# Fitting a minibinder to a methionine-rich surface

How do you cover a greasy patch of protein without stranding the polar groups in and around it? A glyoxalase/bleomycin resistance protein/dioxygenase from Chlamydiia poses this problem, with a site where flexible methionines and aromatic rings lie among charged side chains.

The target sequence: MNQVVHFEIPVDDMEAAKEFYSIFGWDLIDMPEMGYIGVRTTAVDENRMPKEPGAINGGMMKRTDDVKAPVIAIQVDSVDTFIKKVIANGGKLIMPKVEIPNMGYYAYIADPQGNVLGLWESMR

The starting design, a helical minibinder of 65 residues: MTEEELKEKIEELKERAKNPEEIPEVVDEIIELLAEFVLEQFGKEFNFVLVQVIAKLRKLKEENS

Computed backbone of the complex, before any changes:
Amino acid sequence: MNQVVHFEIPVDDMEAAKEFYSIFGWDLIDMPEMGYIGVRTTAVDENRMPKEPGAINGGMMKRTDDVKAPVIAIQVDSVDTFIKKVIANGGKLIMPKVEIPNMGYYAYIADPQGNVLGLWESMR
Amino acid sequence: MTEEELKEKIEELKERAKNPEEIPEVVDEIIELLAEFVLEQFGKEFNFVLVQVIAKLRKLKEENS
């Protein structure tokens, strides 16, 4: 079973986004050098994993042509394999596999209805 | 490494990238440097921070290879 492990919210104005999302009490970790805001919706443990069952943490970043709406990311055993499965089942590749050195691989795909989703393969 | 050390190393790499022949190697070095910094500062909690940046850098490398 492939779990949802991350979410992304594209934003146009980072400061306005921080102000708006403060209403949910999220912990926002600003990384301006990376153009990114880390989002904790729940506390993390000593290994920086969500403490609450079923909770996920996420991020906010500037809107792009690839990511125009909120995205969930699905953990998979192989990004390469799941890109092929997505295409064979009426989806499409939006952003090719990207390696994040020593951490994992990520891709954006679209389902047949045009919803963009992330695929994440962790290196363990 | 500190954020200031990261900025300093990035500036040195940007100077090298003014020579287009250096761009593919500079891209690889920037990606490794950023990944090391993120892993060291945040662990794997925010490993997704680099997805968009790395995607853009890979495209630049391909355009100059």

All structures and binding outcomes here are computational estimates, and none has been measured. Each round makes a pair of swaps in the reference, the best design so far, so the two swaps share the outcome.

## The central aromatics and their surroundings

Round 1 combines Phe37Ala and Phe48Glu. Phe37, on the binder's second helix, touches target Met34, while Phe48, on the third, lies against target His6, Tyr106 and Trp120. Predicted binding falls sharply. No reliable pose emerges, but removing two rings and pushing a charge among aromatics is plausibly costly.

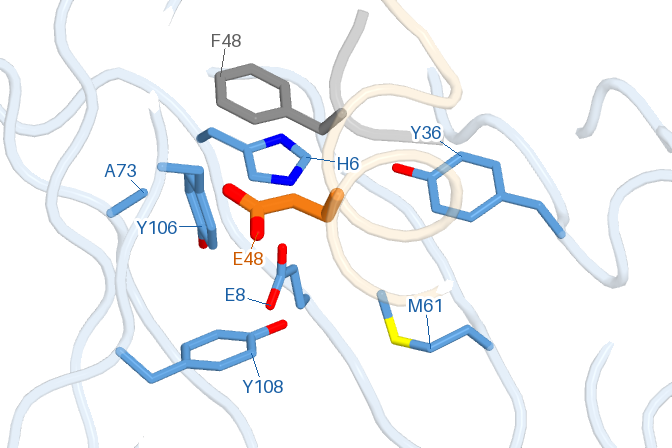
Phe48Glu laid onto the earlier pose near target His6, Glu8 and Tyr106, with the old side chain gray, the new one orange and target residues blue. The close-ups each come from a single predicted structure, whose polar contacts are dashed; the text follows the consensus of the predictions, so the two can differ.

Round 2 tries Ala35Lys and Asn47Asp. Binder Ala35 rests on target Pro101, and binder Asn47 on target Met103 and Trp120. The modelled grip loosens greatly. Again the binder cannot be placed with confidence, perhaps because both new charges would have to shed water against largely nonpolar partners.

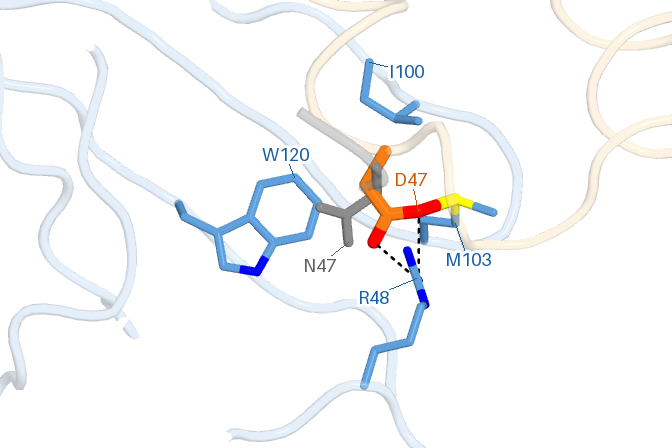
Asn47Asp beside target Ile100, Met103 and Trp120.

Round 3 makes Ile54Leu and Arg58Ala, further along the third helix. The isoleucine spans target Val98 and Ile100, and the arginine hydrogen-bonds to the backbone of target Lys97. The change is predicted to reduce affinity. Leucine keeps only Ile100, and alanine finds no lasting partner, so poorer fit, the missing bond or both may be responsible.

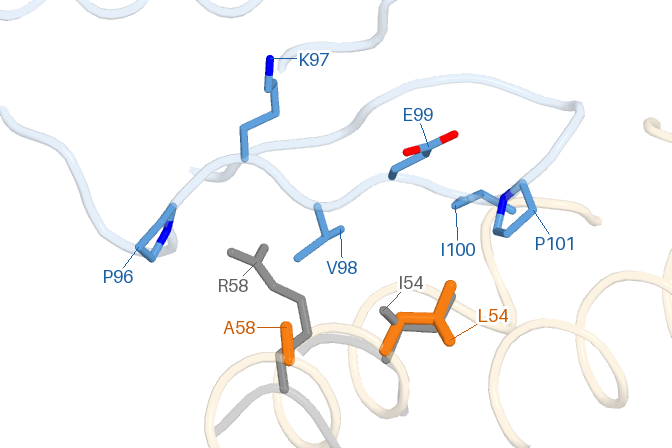
Ile54Leu and Arg58Ala along target Lys97, Val98 and Ile100.

Round 4 pairs Phe46Met with Phe48Pro. Binder Phe46 covers target Ile29, Met31 and Gly38, while binder Phe48 meets the aromatic cluster. The effect on computed binding is to weaken it. The pose shifts, taking the methionine to target Val5, His6 and Trp120, while proline keeps target His6 and Tyr106. Losing both rings may unseat the helix, and proline may also distort it.

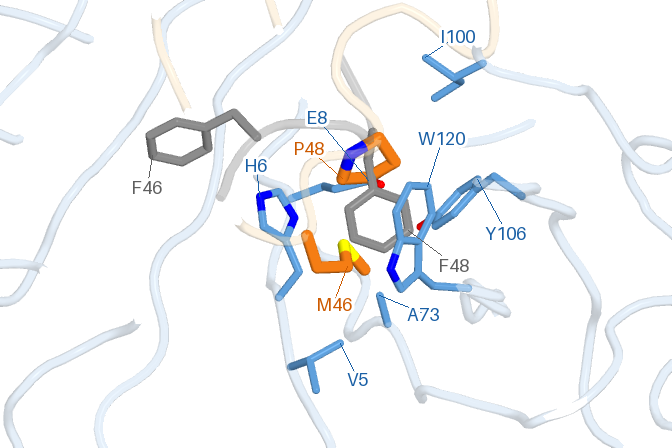
Phe46Met and Phe48Pro near target His6, Tyr106 and Trp120, with the old binder laid onto the new pose.

Round 5 brings Val49Tyr and Gln52Ile. The valine nestles among target Met31, Met34 and Tyr36, and the glutamine hydrogen-bonds to target Tyr108. The predicted hold slackens. The new tyrosine loses Met34, and isoleucine, whose side chain cannot hydrogen-bond, only grazes Tyr108. A ring may be too bulky at binder position 49.

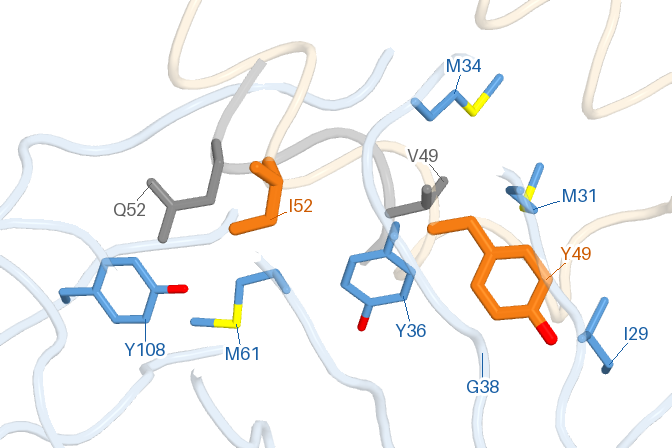
Val49Tyr and Gln52Ile with target Met31, Met34, Tyr36 and Tyr108.

## Around the rim

Round 6 tests Leu6Val and Ala55Gln. The leucine, on the first helix, has no persistent target contact, and the alanine touches target Met95. The pair is computed to be about neutral for affinity. Glutamine adds target Val98, while binder Gln52 loses its bond to target Tyr108. Either these changes offset each other, or neither matters much.

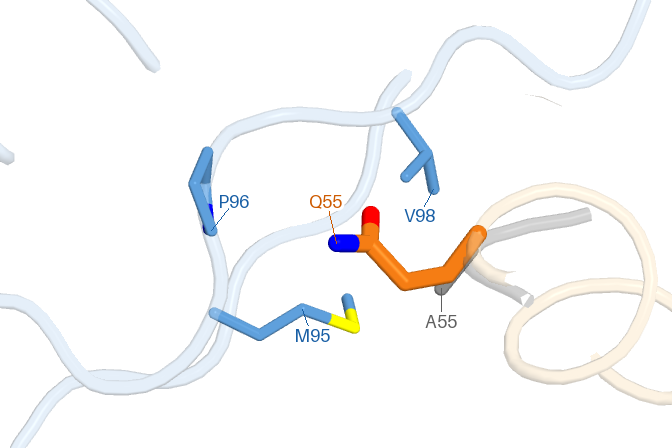
Ala55Gln beside target Met95, Pro96 and Val98.

Round 7 makes Leu39Ala and Ala55Arg, at residues that touch target Met103 and Met95, respectively. Predicted binding declines. Arginine keeps Met95 and forms a salt bridge with target Asp66, but the new alanine hardly reaches Met103, and binder Val38 loses it too. A salt bridge at the edge probably cannot repay that lost packing.

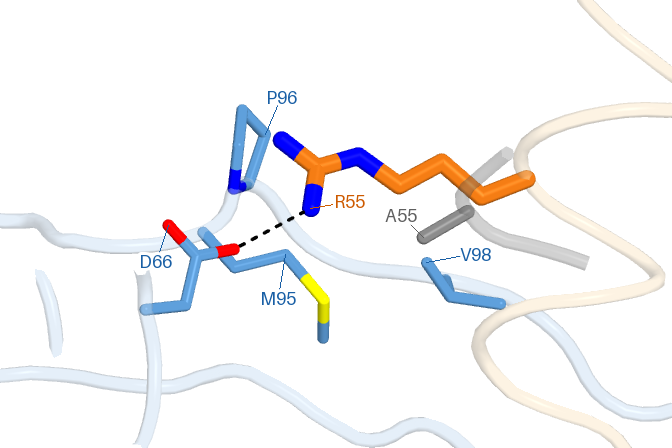
Ala55Arg with target Asp66, Met95 and Val98.

Round 8 combines Leu6Gly, just off the interface, with Glu45Asn. The glutamate forms a salt bridge with target Arg40 and leans on target Val44 and Arg48. The grip is expected to loosen. With no dependable pose, contacts offer no explanation, though asparagine removes a complementary charge and glycine tends to destabilize helices.

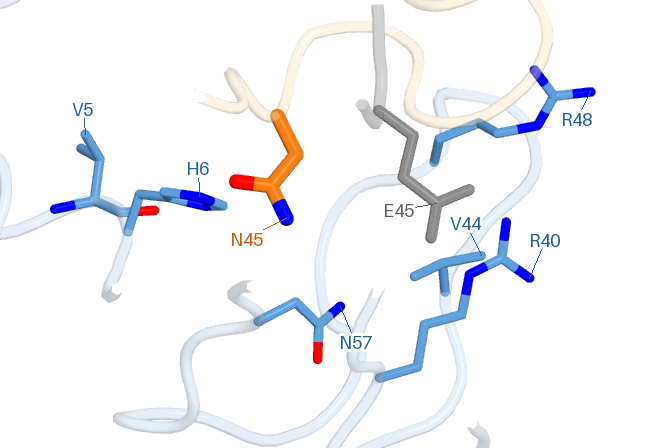
Glu45Asn near target Arg40, Val44 and Arg48.

Round 9 tries Glu3Arg and Ile54His. Binder Glu3 sits close to the like charge of target Glu33, and the isoleucine covers target Val98 and Ile100. This change lowers predicted affinity. Arginine makes a salt bridge with Glu33, but histidine loses Val98, and the binder's second helix gives up contacts with target Pro101 and Met103. Once more, packing seems to outweigh a new charge pair.

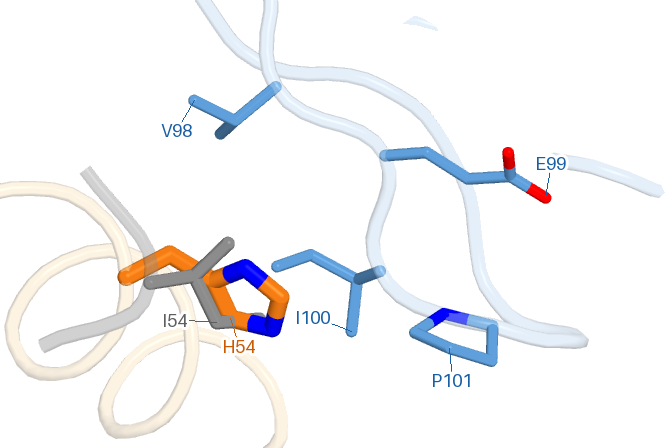
Ile54His beside target Val98, Ile100 and Pro101.

Round 10 introduces Gln41Asp and Gln52Tyr. The first glutamine brushes target Arg48, and the second bonds to target Tyr108. Modelled binding drops steeply, and no trustworthy pose remains. Since the Tyr108 bond vanishes in round 6 without a net penalty, tyrosine's bulk or aspartate's charge is a likelier cause.

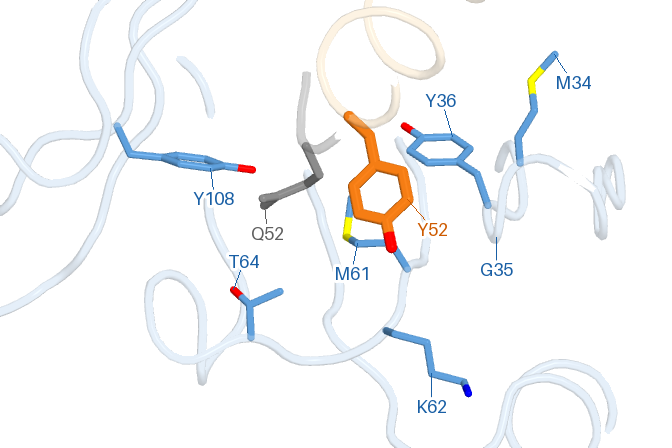
Gln52Tyr near target Tyr36, Met61 and Tyr108.

## Beside the target's Trp120

Round 11 applies Lys7Ser and Asn47Ala to the reference, which is still the starting design. The lysine forms a salt bridge with target Glu33, and the asparagine lies against target Met103 and Trp120. The predicted grip tightens greatly, and both swaps enter the reference.

Serine makes no lasting contact, whereas alanine keeps both of asparagine's partners and adds target Ile100. Binder Lys44 also gains contact with target Met103 and a hydrogen bond to target Ser122. A methyl group likely suits this nonpolar spot better than an amide that needs hydrogen-bond partners, although neither swap is tested alone.

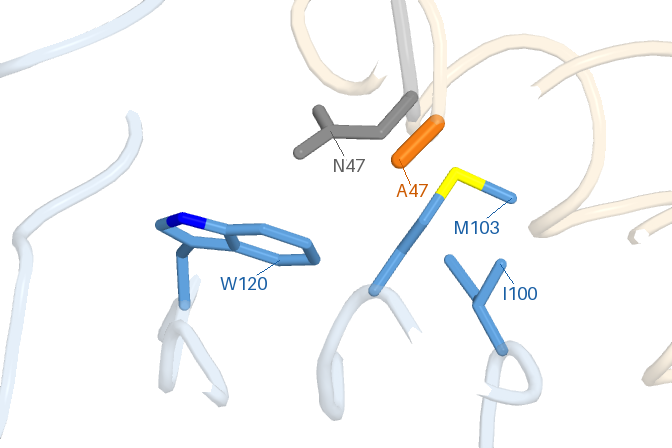
Asn47Ala among target Ile100, Met103 and Trp120.

Round 12 makes Leu34Ile and Phe48Val. Binder Leu34 skims target Met34, and the phenylalanine still meets target His6, Tyr106 and Trp120. Computed affinity falls below that of the new reference. Isoleucine settles onto Met34 and valine retains the ring's neighbors, so the contacts alone do not explain the loss. Both new residues branch near the backbone, which helices tend to disfavor.

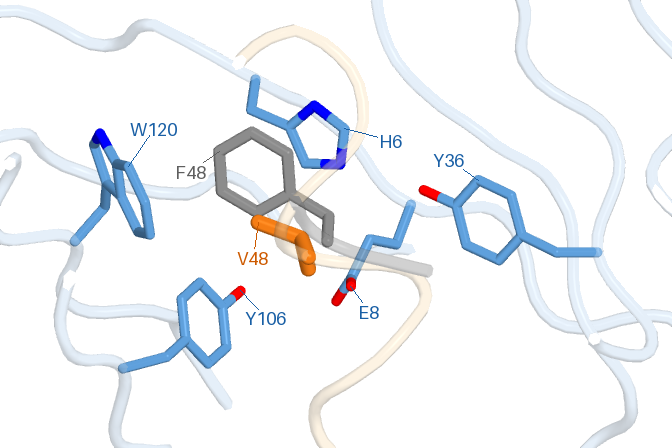
Phe48Val facing target His6, Tyr106 and Trp120.

Round 13 pairs Phe48Gln, in that same cluster, with Ala55Phe, where alanine touches target Met95. The variant does essentially nothing to predicted binding, and the reference stays. Glutamine keeps target His6 and Tyr106 but loses Trp120, while the new ring spreads over target Met95, Pro96 and Val98. An uncharged polar residue may be acceptable at binder position 48, or the added packing may mask its cost.

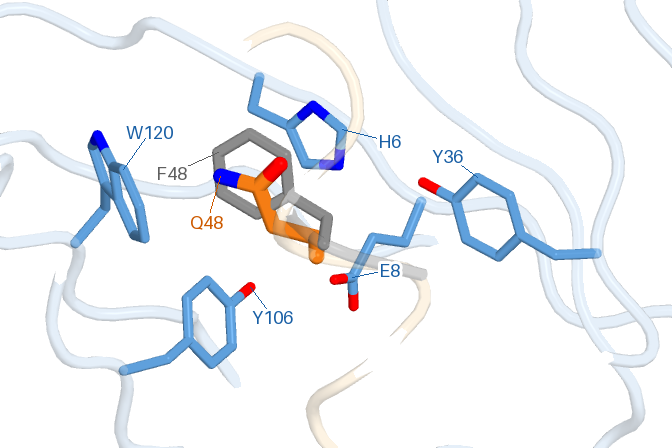
Phe48Gln with target His6, Tyr106 and Trp120.

## The flanking methionines and the arginine edge

Round 14 tests Val49Phe and Val51Met. The first valine contacts target Met31, Met34 and Tyr36, and the second target Met95 and Tyr106. The modelled hold becomes far looser. Phenylalanine keeps the same partners, while methionine trades Met95 for target Tyr108. So small a change in contacts hardly explains the drop, but two larger side chains may crowd the helix against the target.

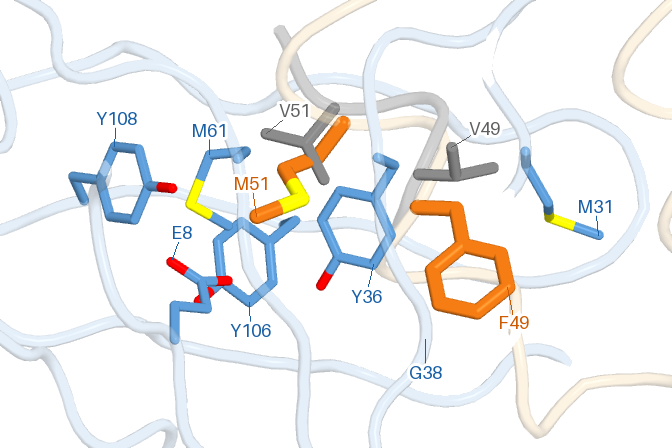
Val49Phe and Val51Met near target Met31, Tyr36, Tyr106 and Tyr108.

Round 15 brings Leu39Ile and Lys44Gly. Both original residues touch target Met103, and the lysine also bonds to target Ser122. The pair is expected to cost affinity. Isoleucine keeps Met103, but glycine scarcely reaches it and loses Ser122, while binder Ala47 parts from target Trp120. The lysine may help seat this end of the third helix.

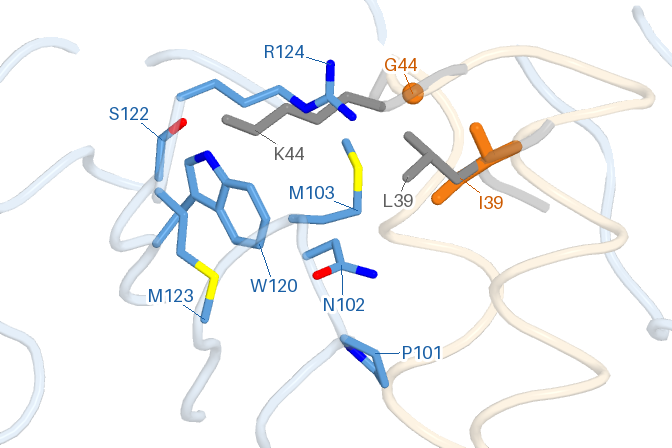
Leu39Ile and Lys44Gly beside target Met103, Trp120 and Ser122.

Round 16 combines Ala35Ser and Val49Ala. The alanine rests on target Pro101, and the valine among target Met31, Met34 and Tyr36. Predicted binding improves, and both swaps join the reference. Serine stays on Pro101, and the new alanine keeps only Tyr36. Meanwhile, binder Leu6 and Leu34 gain target Glu33 and Met34, respectively, and a backbone hydrogen bond to target Arg48 passes from binder Phe42 to Gln41. Less bulk at position 49 may let neighboring residues settle closer, consistent with the losses when it carries a ring.

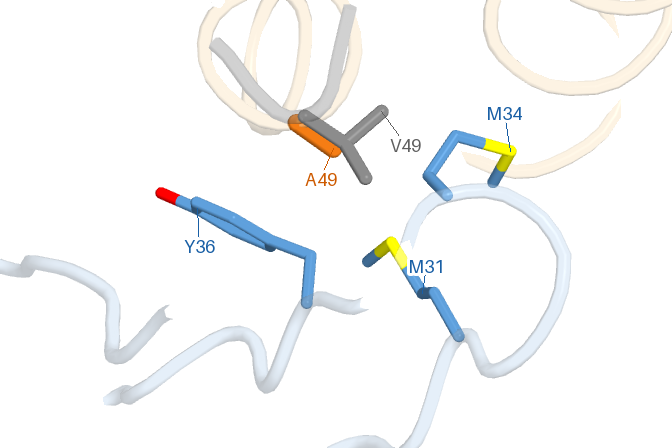
Val49Ala with target Met31, Met34 and Tyr36.

Round 17 tries Phe42Tyr and Glu45Pro. The phenylalanine lies on target Ile29 and Met31, and the glutamate now pairs with target Arg40 and Arg48. The computed grip weakens. Tyrosine keeps the ring's contacts and takes back the backbone bond to Arg48, while proline touches Arg48 but forms no salt bridges. The lost charge is a likely cause, as in round 8.

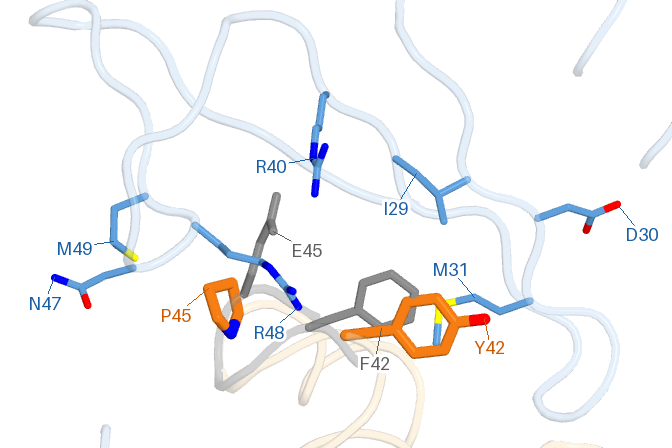
Phe42Tyr and Glu45Pro near target Ile29, Met31, Arg40 and Arg48.

## What this target wants

The best design comes from round 16. It carries Lys7Ser, Ala35Ser, Asn47Ala and Val49Ala, and is predicted to bind far better than the start, with a confidently modelled interface.

Its sequence: MTEEELSEKIEELKERAKNPEEIPEVVDEIIELLSEFVLEQFGKEFAFALVQVIAKLRKLKEENS

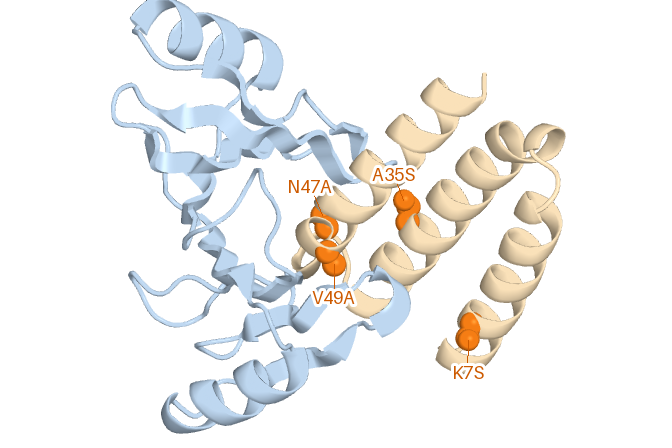
The final complex, with the target pale blue, the binder pale orange and side chains that differ from the start as orange spheres.

The predictions favor a mostly nonpolar face on the binder's second and third helices, with large and small side chains interleaved. Binder Phe42 and Phe46 cover target Ile29 and Met31, binder Val38 and Leu39 meet target Met103, and binder Ile54 spans target Val98 and Ile100. Alanine is favored at binder positions 47 and 49. Between them, Phe48 fits the aromatic cluster, though glutamine is tolerated there alongside phenylalanine at 55.

At the edges, the models favor keeping binder Glu45 opposite the target's arginines and binder Lys44 beside target Ser122. Because the swaps come in pairs, advice on any one position is an inference. With that caution, the predictions argue against acidic residues at binder positions 47 and 48, rings at 49, and giving up nonpolar packing for a new salt bridge at the rim.